Student: A phenylalanine ends the target chain, right at the binding site. It belongs to a SnoaL-like domain-containing protein from Flavobacteriaceae.

The target sequence is: MTTQEVADKLVSLCREGKYPEAYGLYANDAVSIEMPGVPNEVTEGLDNILKGFEQWASMIEESHGGTVGDPVVAGNHFVVPMTSDVTFKDGRRVNMEELSMYQVEGGKIKKASFHYDPTTMF

The starting 63-residue minibinder is: GLSRKEEQILKAERFLRAKGRSDEAVEEAMRVLREMDFDENGSSPVLMLLFAEALREAKKRLQ

The predicted pose of the binder on its target:
Amino acid sequence: MTTQEVADKLVSLCREGKYPEAYGLYANDAVSIEMPGVPNEVTEGLDNILKGFEQWASMIEESHGGTVGDPVVAGNHFVVPMTSDVTFKDGRRVNMEELSMYQVEGGKIKKASFHYDPTTMF
Amino acid sequence: GLSRKEEQILKAERFLRAKGRSDEAVEEAMRVLREMDFDENGSSPVLMLLFAEALREAKKRLQ
Repeated sequence: MTTQEVADKLVSLCREGKYPEAYGLYANDAVSIEMPGVPNEVTEGLDNILKGFEQWASMIEESHGGTVGDPVVAGNHFVVPMTSDVTFKDGRRVNMEELSMYQVEGGKIKKASFHYDPTTMF
Repeated sequence: GLSRKEEQILKAERFLRAKGRSDEAVEEAMRVLREMDFDENGSSPVLMLLFAEALREAKKRLQ
């Protein structure tokens, strides 16, 4: 798959709410990177990335919707703007906004990095 | 060196101060986190949510 094809497939799966299937686009040795200075900002390996997603999903009480924007592709990278309006199980409601950036190698996502304001995202 | 739990609590302090919270609220939130039995190896988003939860609990204690 080309970088454009990976980007289009990722966005399609995310728009359909098929998040576990979207991780099928990741290499097994992929790396996930959060904002600098947050706890455990680097997660190595798809198994650990999936554990993080499952832990995250378990903390959501209700989704009020969100957006998955069109991908912007440059070389072997693409960026997707995303929003998600959720109520967490502790009762807080947050409208999360981020830019999700992906590096593609050999038709698979090798690196995902997430860019957001940590003071408003949680 | 510092334990892994203490390393995460120091990151919580930085996060809570960046949100513009008072010294009193930050110190109480750190106390809450020290009392919690959280997974210091948990994912980044999960730990950030726990930091926010600890601040909420700290504010309740200080009312």

Tutor: That is the target's Phe122. All structures and binding effects here come from computation, and none has been measured.

Student: The binder's Phe15 rests on target Pro118, while its Arg56 hydrogen-bonds to the target's Asp90 backbone and lies against Arg92. How does F15H with R56A fare?

Tutor: It is predicted to fare far worse than the parent sequence, meaning the best design so far. The mutant cannot be placed reliably, and either change could be responsible.

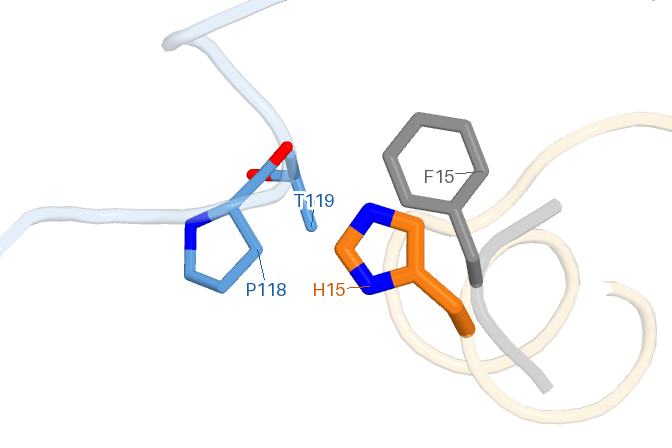
F15H overlaid on the parent pose near Pro118 and Thr119, with the old side chain gray, the new one orange and target residues blue. Only one of the repeated predictions is pictured each time, with dashes for its possible hydrogen bonds; only those that persist from model to model count as bonds in the text.

Student: Binder Gln8 touches target Pro39 and hydrogen-bonds to Asn40, while binder Leu49 nestles among the target's Trp56, Met59, Phe88 and Phe122. Would Q8E with L49V outcompete the parent sequence?

Tutor: No, it is expected to lose. Its pose is uncertain, and the added charge cannot be judged apart from the smaller side chain.

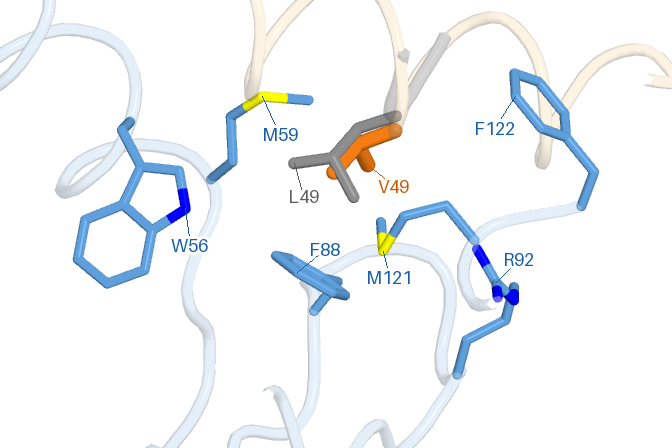
L49V among target Trp56, Met59, Phe88 and Phe122.

Student: Binder Val46 lies against target Gln55 and Met59. Does V46L strengthen binding?

Tutor: No, predicted binding weakens greatly. No dependable pose emerges, but there may be too little room for leucine's longer reach.

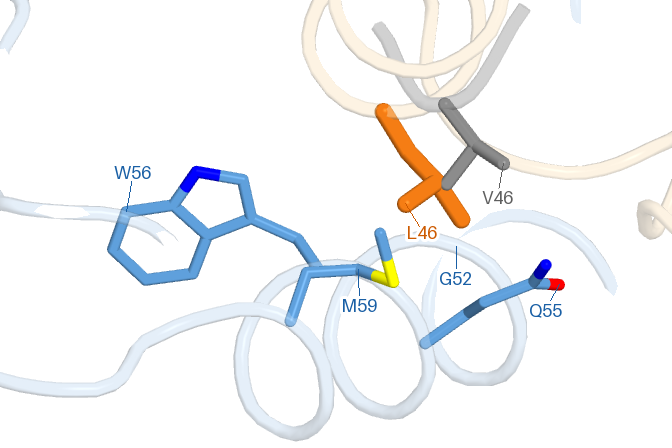
V46L beside target Gln55, Trp56 and Met59.

Student: The backbone of binder Gly42 hydrogen-bonds to target Asn40, and binder Glu53 meets the target's similarly negative Asp90. How would you categorise G42Q with E53H?

Tutor: Affinity-neutral in the prediction, so the parent sequence stays. Gln42 keeps the backbone bond and reaches target Gln55, while His53 only grazes Asp90. Adding a contact and removing a like charge bring no evident net gain.

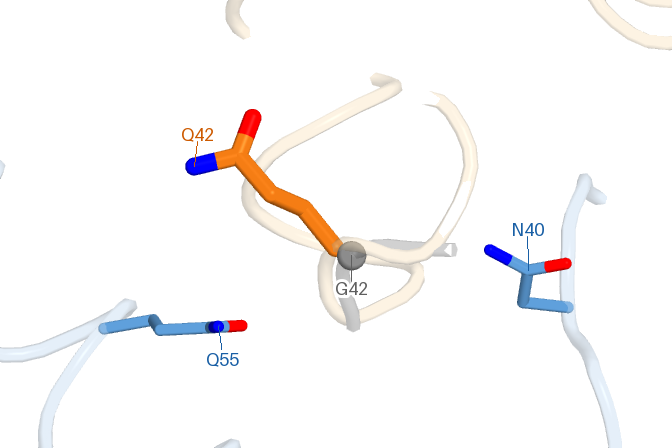
G42Q near target Asn40 and Gln55.

Student: Arg4, in the binder's first helix, hydrogen-bonds to target Asn40. Which way, if any, would R4Q move binding?

Tutor: Downward, as computed. The placement is unsure, though the shorter glutamine may fail to reach Asn40.

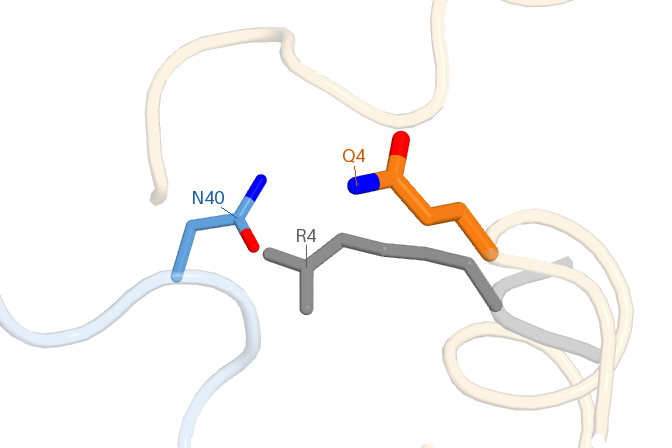
R4Q near target Asn40.

Student: Back to binder Leu49, in the target's hydrophobic patch, and binder Arg56, by target Asp90 and Arg92. How does L49M with R56Y fare?

Tutor: Worse, by prediction. Without a trustworthy structure, neither the flexible methionine nor the bulky tyrosine can be singled out.

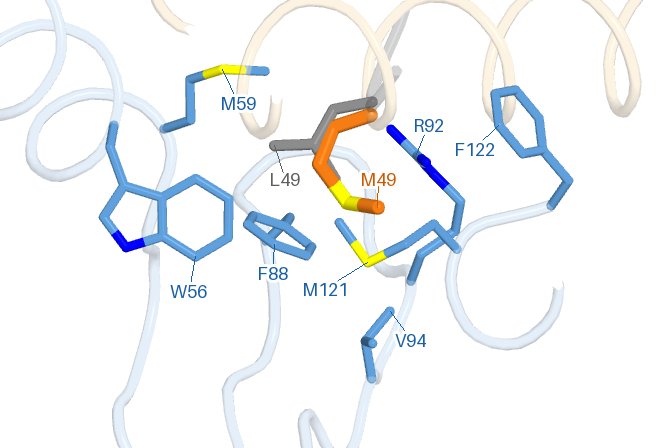
L49M among target Trp56, Met59, Phe88 and Phe122.

Student: Binder Ser44 touches target Glu34 and hydrogen-bonds to the Pro39 backbone, and binder Met48 contacts target Val38, Pro39 and Phe122. Would S44L with M48Y outcompete the parent sequence?

Tutor: No, it is predicted to lose. Two larger side chains might crowd these target loops, although the geometry is unresolved.

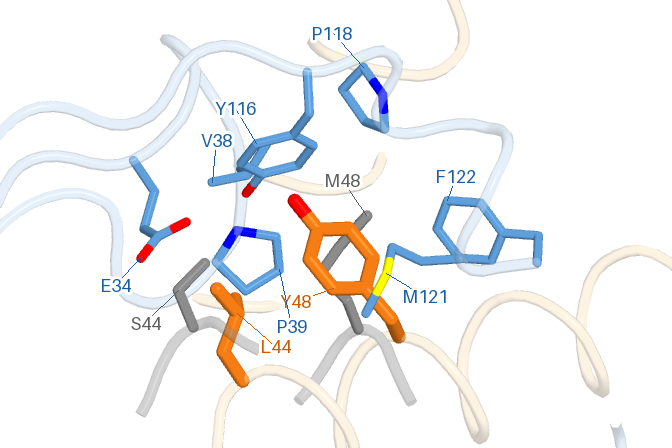
S44L and M48Y near target Glu34, Val38, Pro39 and Phe122.

Student: Does F15V, replacing the binder's ring against target Pro118, bring stronger binding?

Tutor: No, modelled binding weakens. The pose is doubtful, but valine may be too short to cover that proline well.

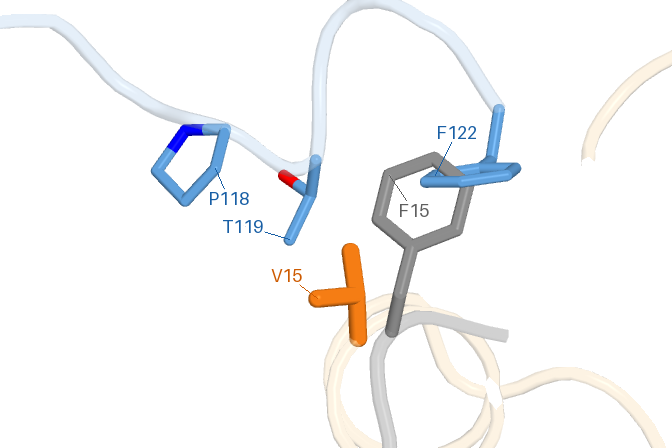
F15V near target Pro118, Thr119 and Phe122.

Student: Asp39, in a binder loop, only brushes target Gln55. How would you classify D39L?

Tutor: As affinity-reducing, according to the prediction, with no settled pose. So faint an original contact does not explain the loss.

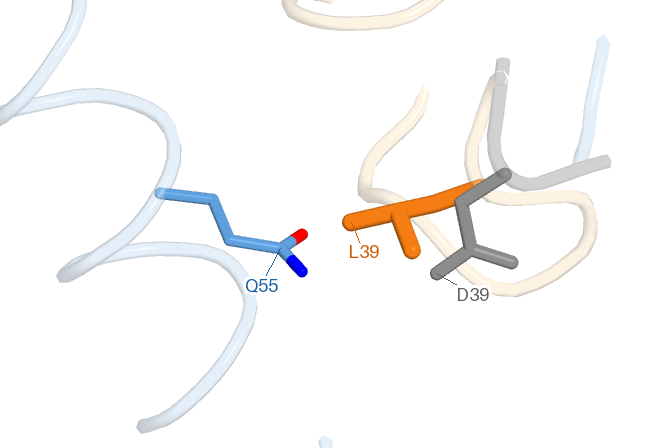
D39L near target Gln55.

Student: S44A removes the binder hydroxyl by target Glu34 and Pro39, and L49V shortens the leucine against target Trp56, Met59, Phe88 and Phe122. Together, where do they move binding?

Tutor: Upward, in the prediction, and this mutant becomes the parent sequence. Ala44 touches target Glu34 and Val38. Val49 meets target Met59, Phe88 and Met121, and its backbone hydrogen-bonds to Arg92, while binder Ser43 leaves target Gly52. Smaller side chains may seat the third helix better. Neither change earns the credit alone, and L49V also appears in the losing pair with Q8E.

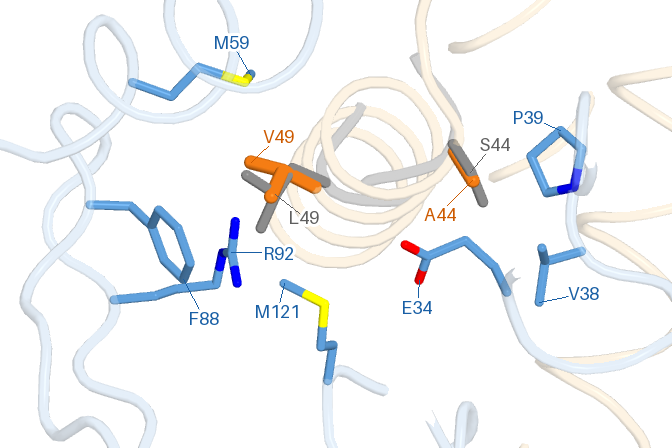
S44A and L49V with target Glu34, Val38, Met59, Phe88 and Met121.

Student: Binder Ala52 touches target Met121 and Phe122, and binder Glu53 still adjoins target Asp90. How does A52I with E53A fare?

Tutor: About equally, as modelled, so neither is kept. Ile52 leans on target Arg92 instead, and Ala53 scarcely reaches Asp90. Binder Lys19 and Asp39 gain hydrogen bonds, but binder Phe15 and Leu16 lose target Phe122, so gains and losses may cancel.

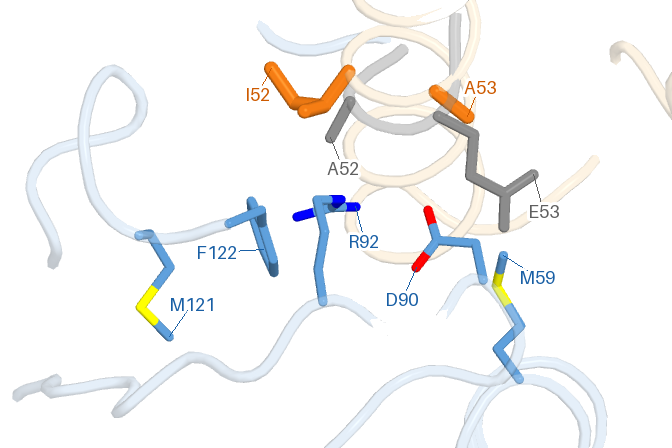
A52I and E53A near target Asp90, Arg92, Met121 and Phe122.

Student: Binder Phe15 now spans target Gly37, Val38, Pro118 and Phe122. Would F15L outcompete the parent sequence?

Tutor: Yes, by a wide predicted margin, and it is carried forward. Leu15 keeps only Pro118 and Phe122, so fit seems to matter more than breadth of contact. Leucine may settle more easily than a rigid ring while offering reach that valine lacks.

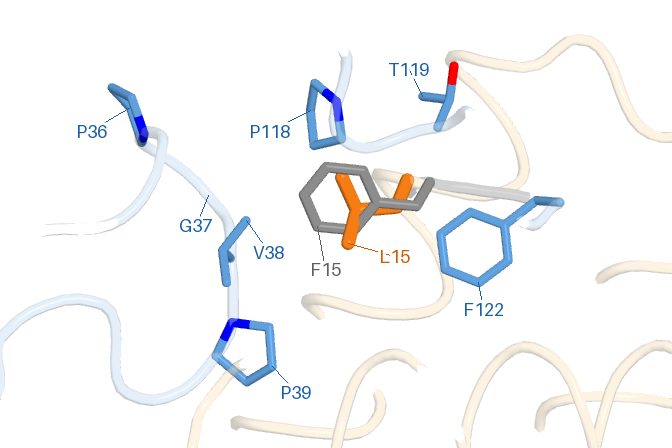
F15L among target Gly37, Val38, Pro118 and Phe122.

Student: Binder Arg56 bonds to the target's Asp90 backbone but lies against its positive Arg92. Does R56I strengthen binding?

Tutor: No, computed binding weakens sharply, and no reliable pose remains. A bulky, purely hydrophobic side chain may suit this charged edge poorly.

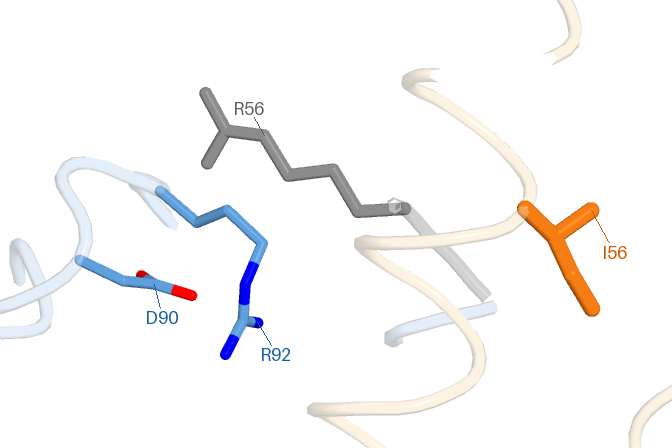
R56I overlaid on the parent pose near target Asp90 and Arg92.

Student: How would you categorise E53W, which replaces the binder's acid beside target Asp90?

Tutor: It is predicted to reduce affinity. Trp53 still touches Asp90, and covering a carboxylate with a large ring may cost more than relieving the repulsion saves.

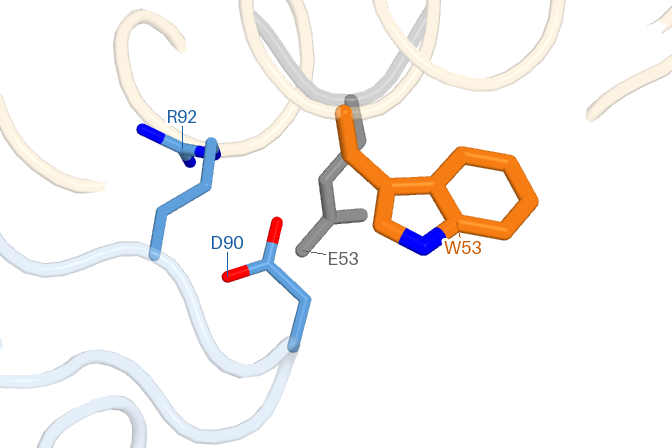
E53W beside target Asp90 and Arg92.

Student: Binder Leu47 rests on target Pro39. In what direction, if any, would L47V move binding?

Tutor: Downward, as modelled. Val47 still meets Pro39, but binder Lys11 leaves that proline and bonds to the target's Val38 backbone. The proline may be less snugly enclosed.

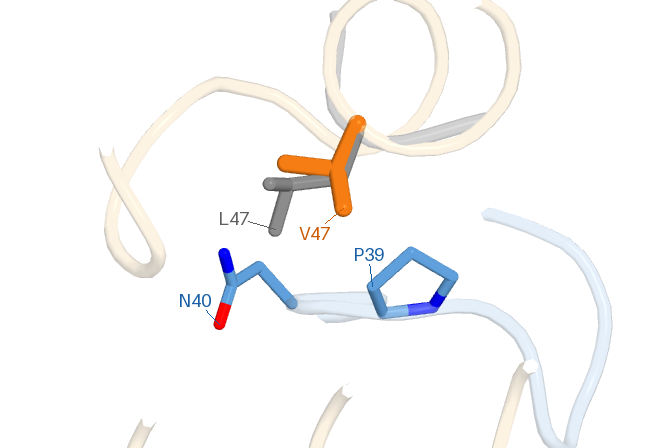
L47V beside target Pro39 and Asn40.

Student: Binder Leu15 contacts target Pro118 and Phe122, and binder Arg21 hydrogen-bonds to the latter's backbone. How does L15V with R21W fare?

Tutor: It is expected to fare worse. Trp21 keeps the bond and also lies against Phe122, while Val15 trades Pro118 for target Thr119. That fits valine being too short, though the tryptophan may contribute.

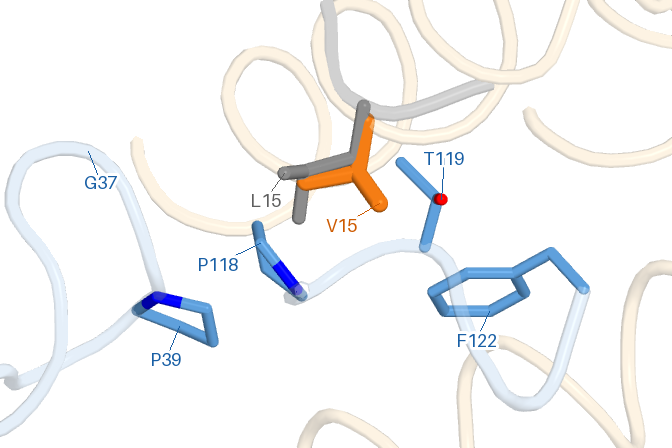
L15V near target Pro118, Thr119 and Phe122.

Student: Binder Lys19 lies along target Thr119 and Phe122, and binder Asn41 skims target Asn40. Would K19Y with N41D outcompete the parent sequence?

Tutor: No, it is predicted to lose heavily. Tyr19 adds target Pro118, but binder Leu15 loses it, and binder Gln8 slips off target Pro39. Asp41 stays marginal. Tyrosine may displace useful packing, though the new negative charge could also matter.

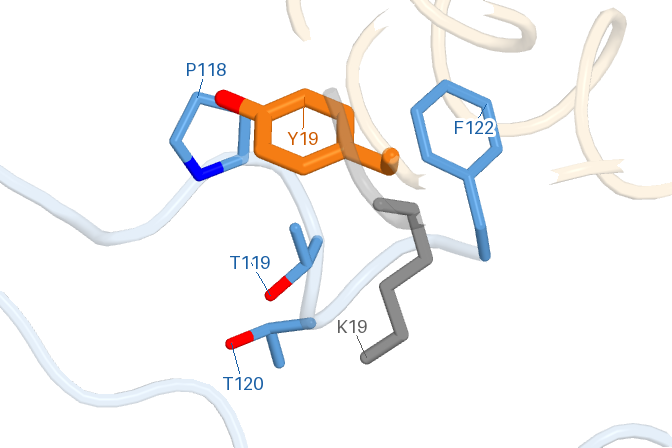
K19Y near target Pro118, Thr119 and Phe122.

Student: Does R56T, replacing the binder arginine against target Asp90 and Arg92, bring stronger binding?

Tutor: Yes, stronger binding is predicted, and the change joins the parent sequence. Thr56 hardly reaches either residue, while binder Val46 gains target Trp56 and binder Ala52 gains target Arg92. Removing repulsion cannot be the whole reason, since isoleucine does that too, as do alanine and tyrosine in their losing pairs. Being both small and polar may be what helps.

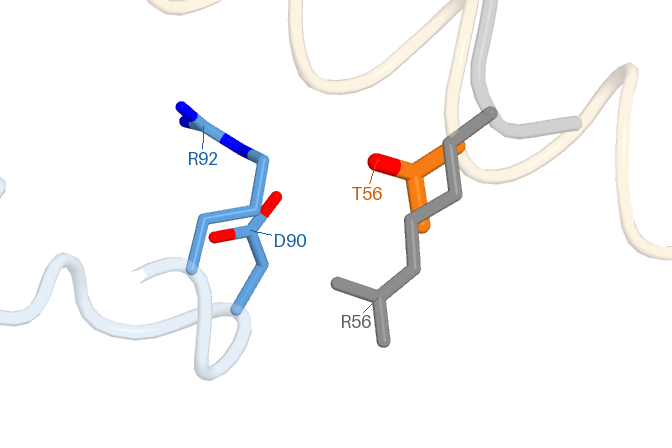
R56T near target Asp90 and Arg92.

Student: The backbone of binder Glu40 hydrogen-bonds to target Asn40, and binder Glu53 remains against target Asp90. How would you classify E40Q with E53D?

Tutor: Strongly affinity-reducing, as computed. The binder shifts, and neither new residue holds a steady contact. Binder Val49 loses target Met121, and binder Leu55 loses target Phe122. The shift may explain the loss, but either change could cause it.

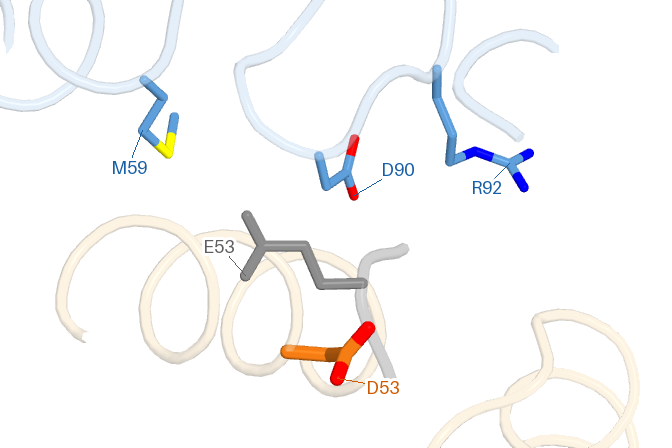
E53D near target Met59, Asp90 and Arg92.

Student: Which design ranks highest overall?

Tutor: The one carrying F15L, S44A, L49V and R56T. It is predicted to bind far better than the start, with a confidently modelled interface.

Its sequence is: GLSRKEEQILKAERLLRAKGRSDEAVEEAMRVLREMDFDENGSAPVLMVLFAEALTEAKKRLQ

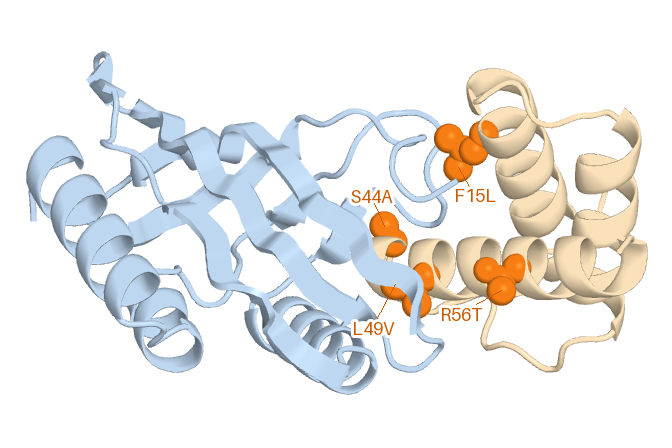
The final complex, with the target pale blue, the binder pale orange and side chains differing from the start as orange spheres.

Student: What does this target want from a binder?

Tutor: The predictions favor closely sized hydrophobic side chains at the centre. Binder Leu15 and Met48 cover target Pro118 and Phe122, while binder Leu47 and Phe51 meet target Pro39. Binder Pro45, Val46 and Val49 line the target's patch of Trp56, Met59 and Phe88, with Val49 favored alongside a small Ala44.

Around that centre, they favor keeping hydrogen bonds to target Asn40 from binder Arg4, Gln8 and the loop backbone at 40 and 42. Near the target's Asp90 and Arg92, a small polar threonine does best at binder position 56.

They disfavor lengthening binder Val46 to leucine, shortening 15 or 47 to valine, replacing Arg4 with glutamine, and putting bulky hydrophobic side chains at 39, 53 or 56.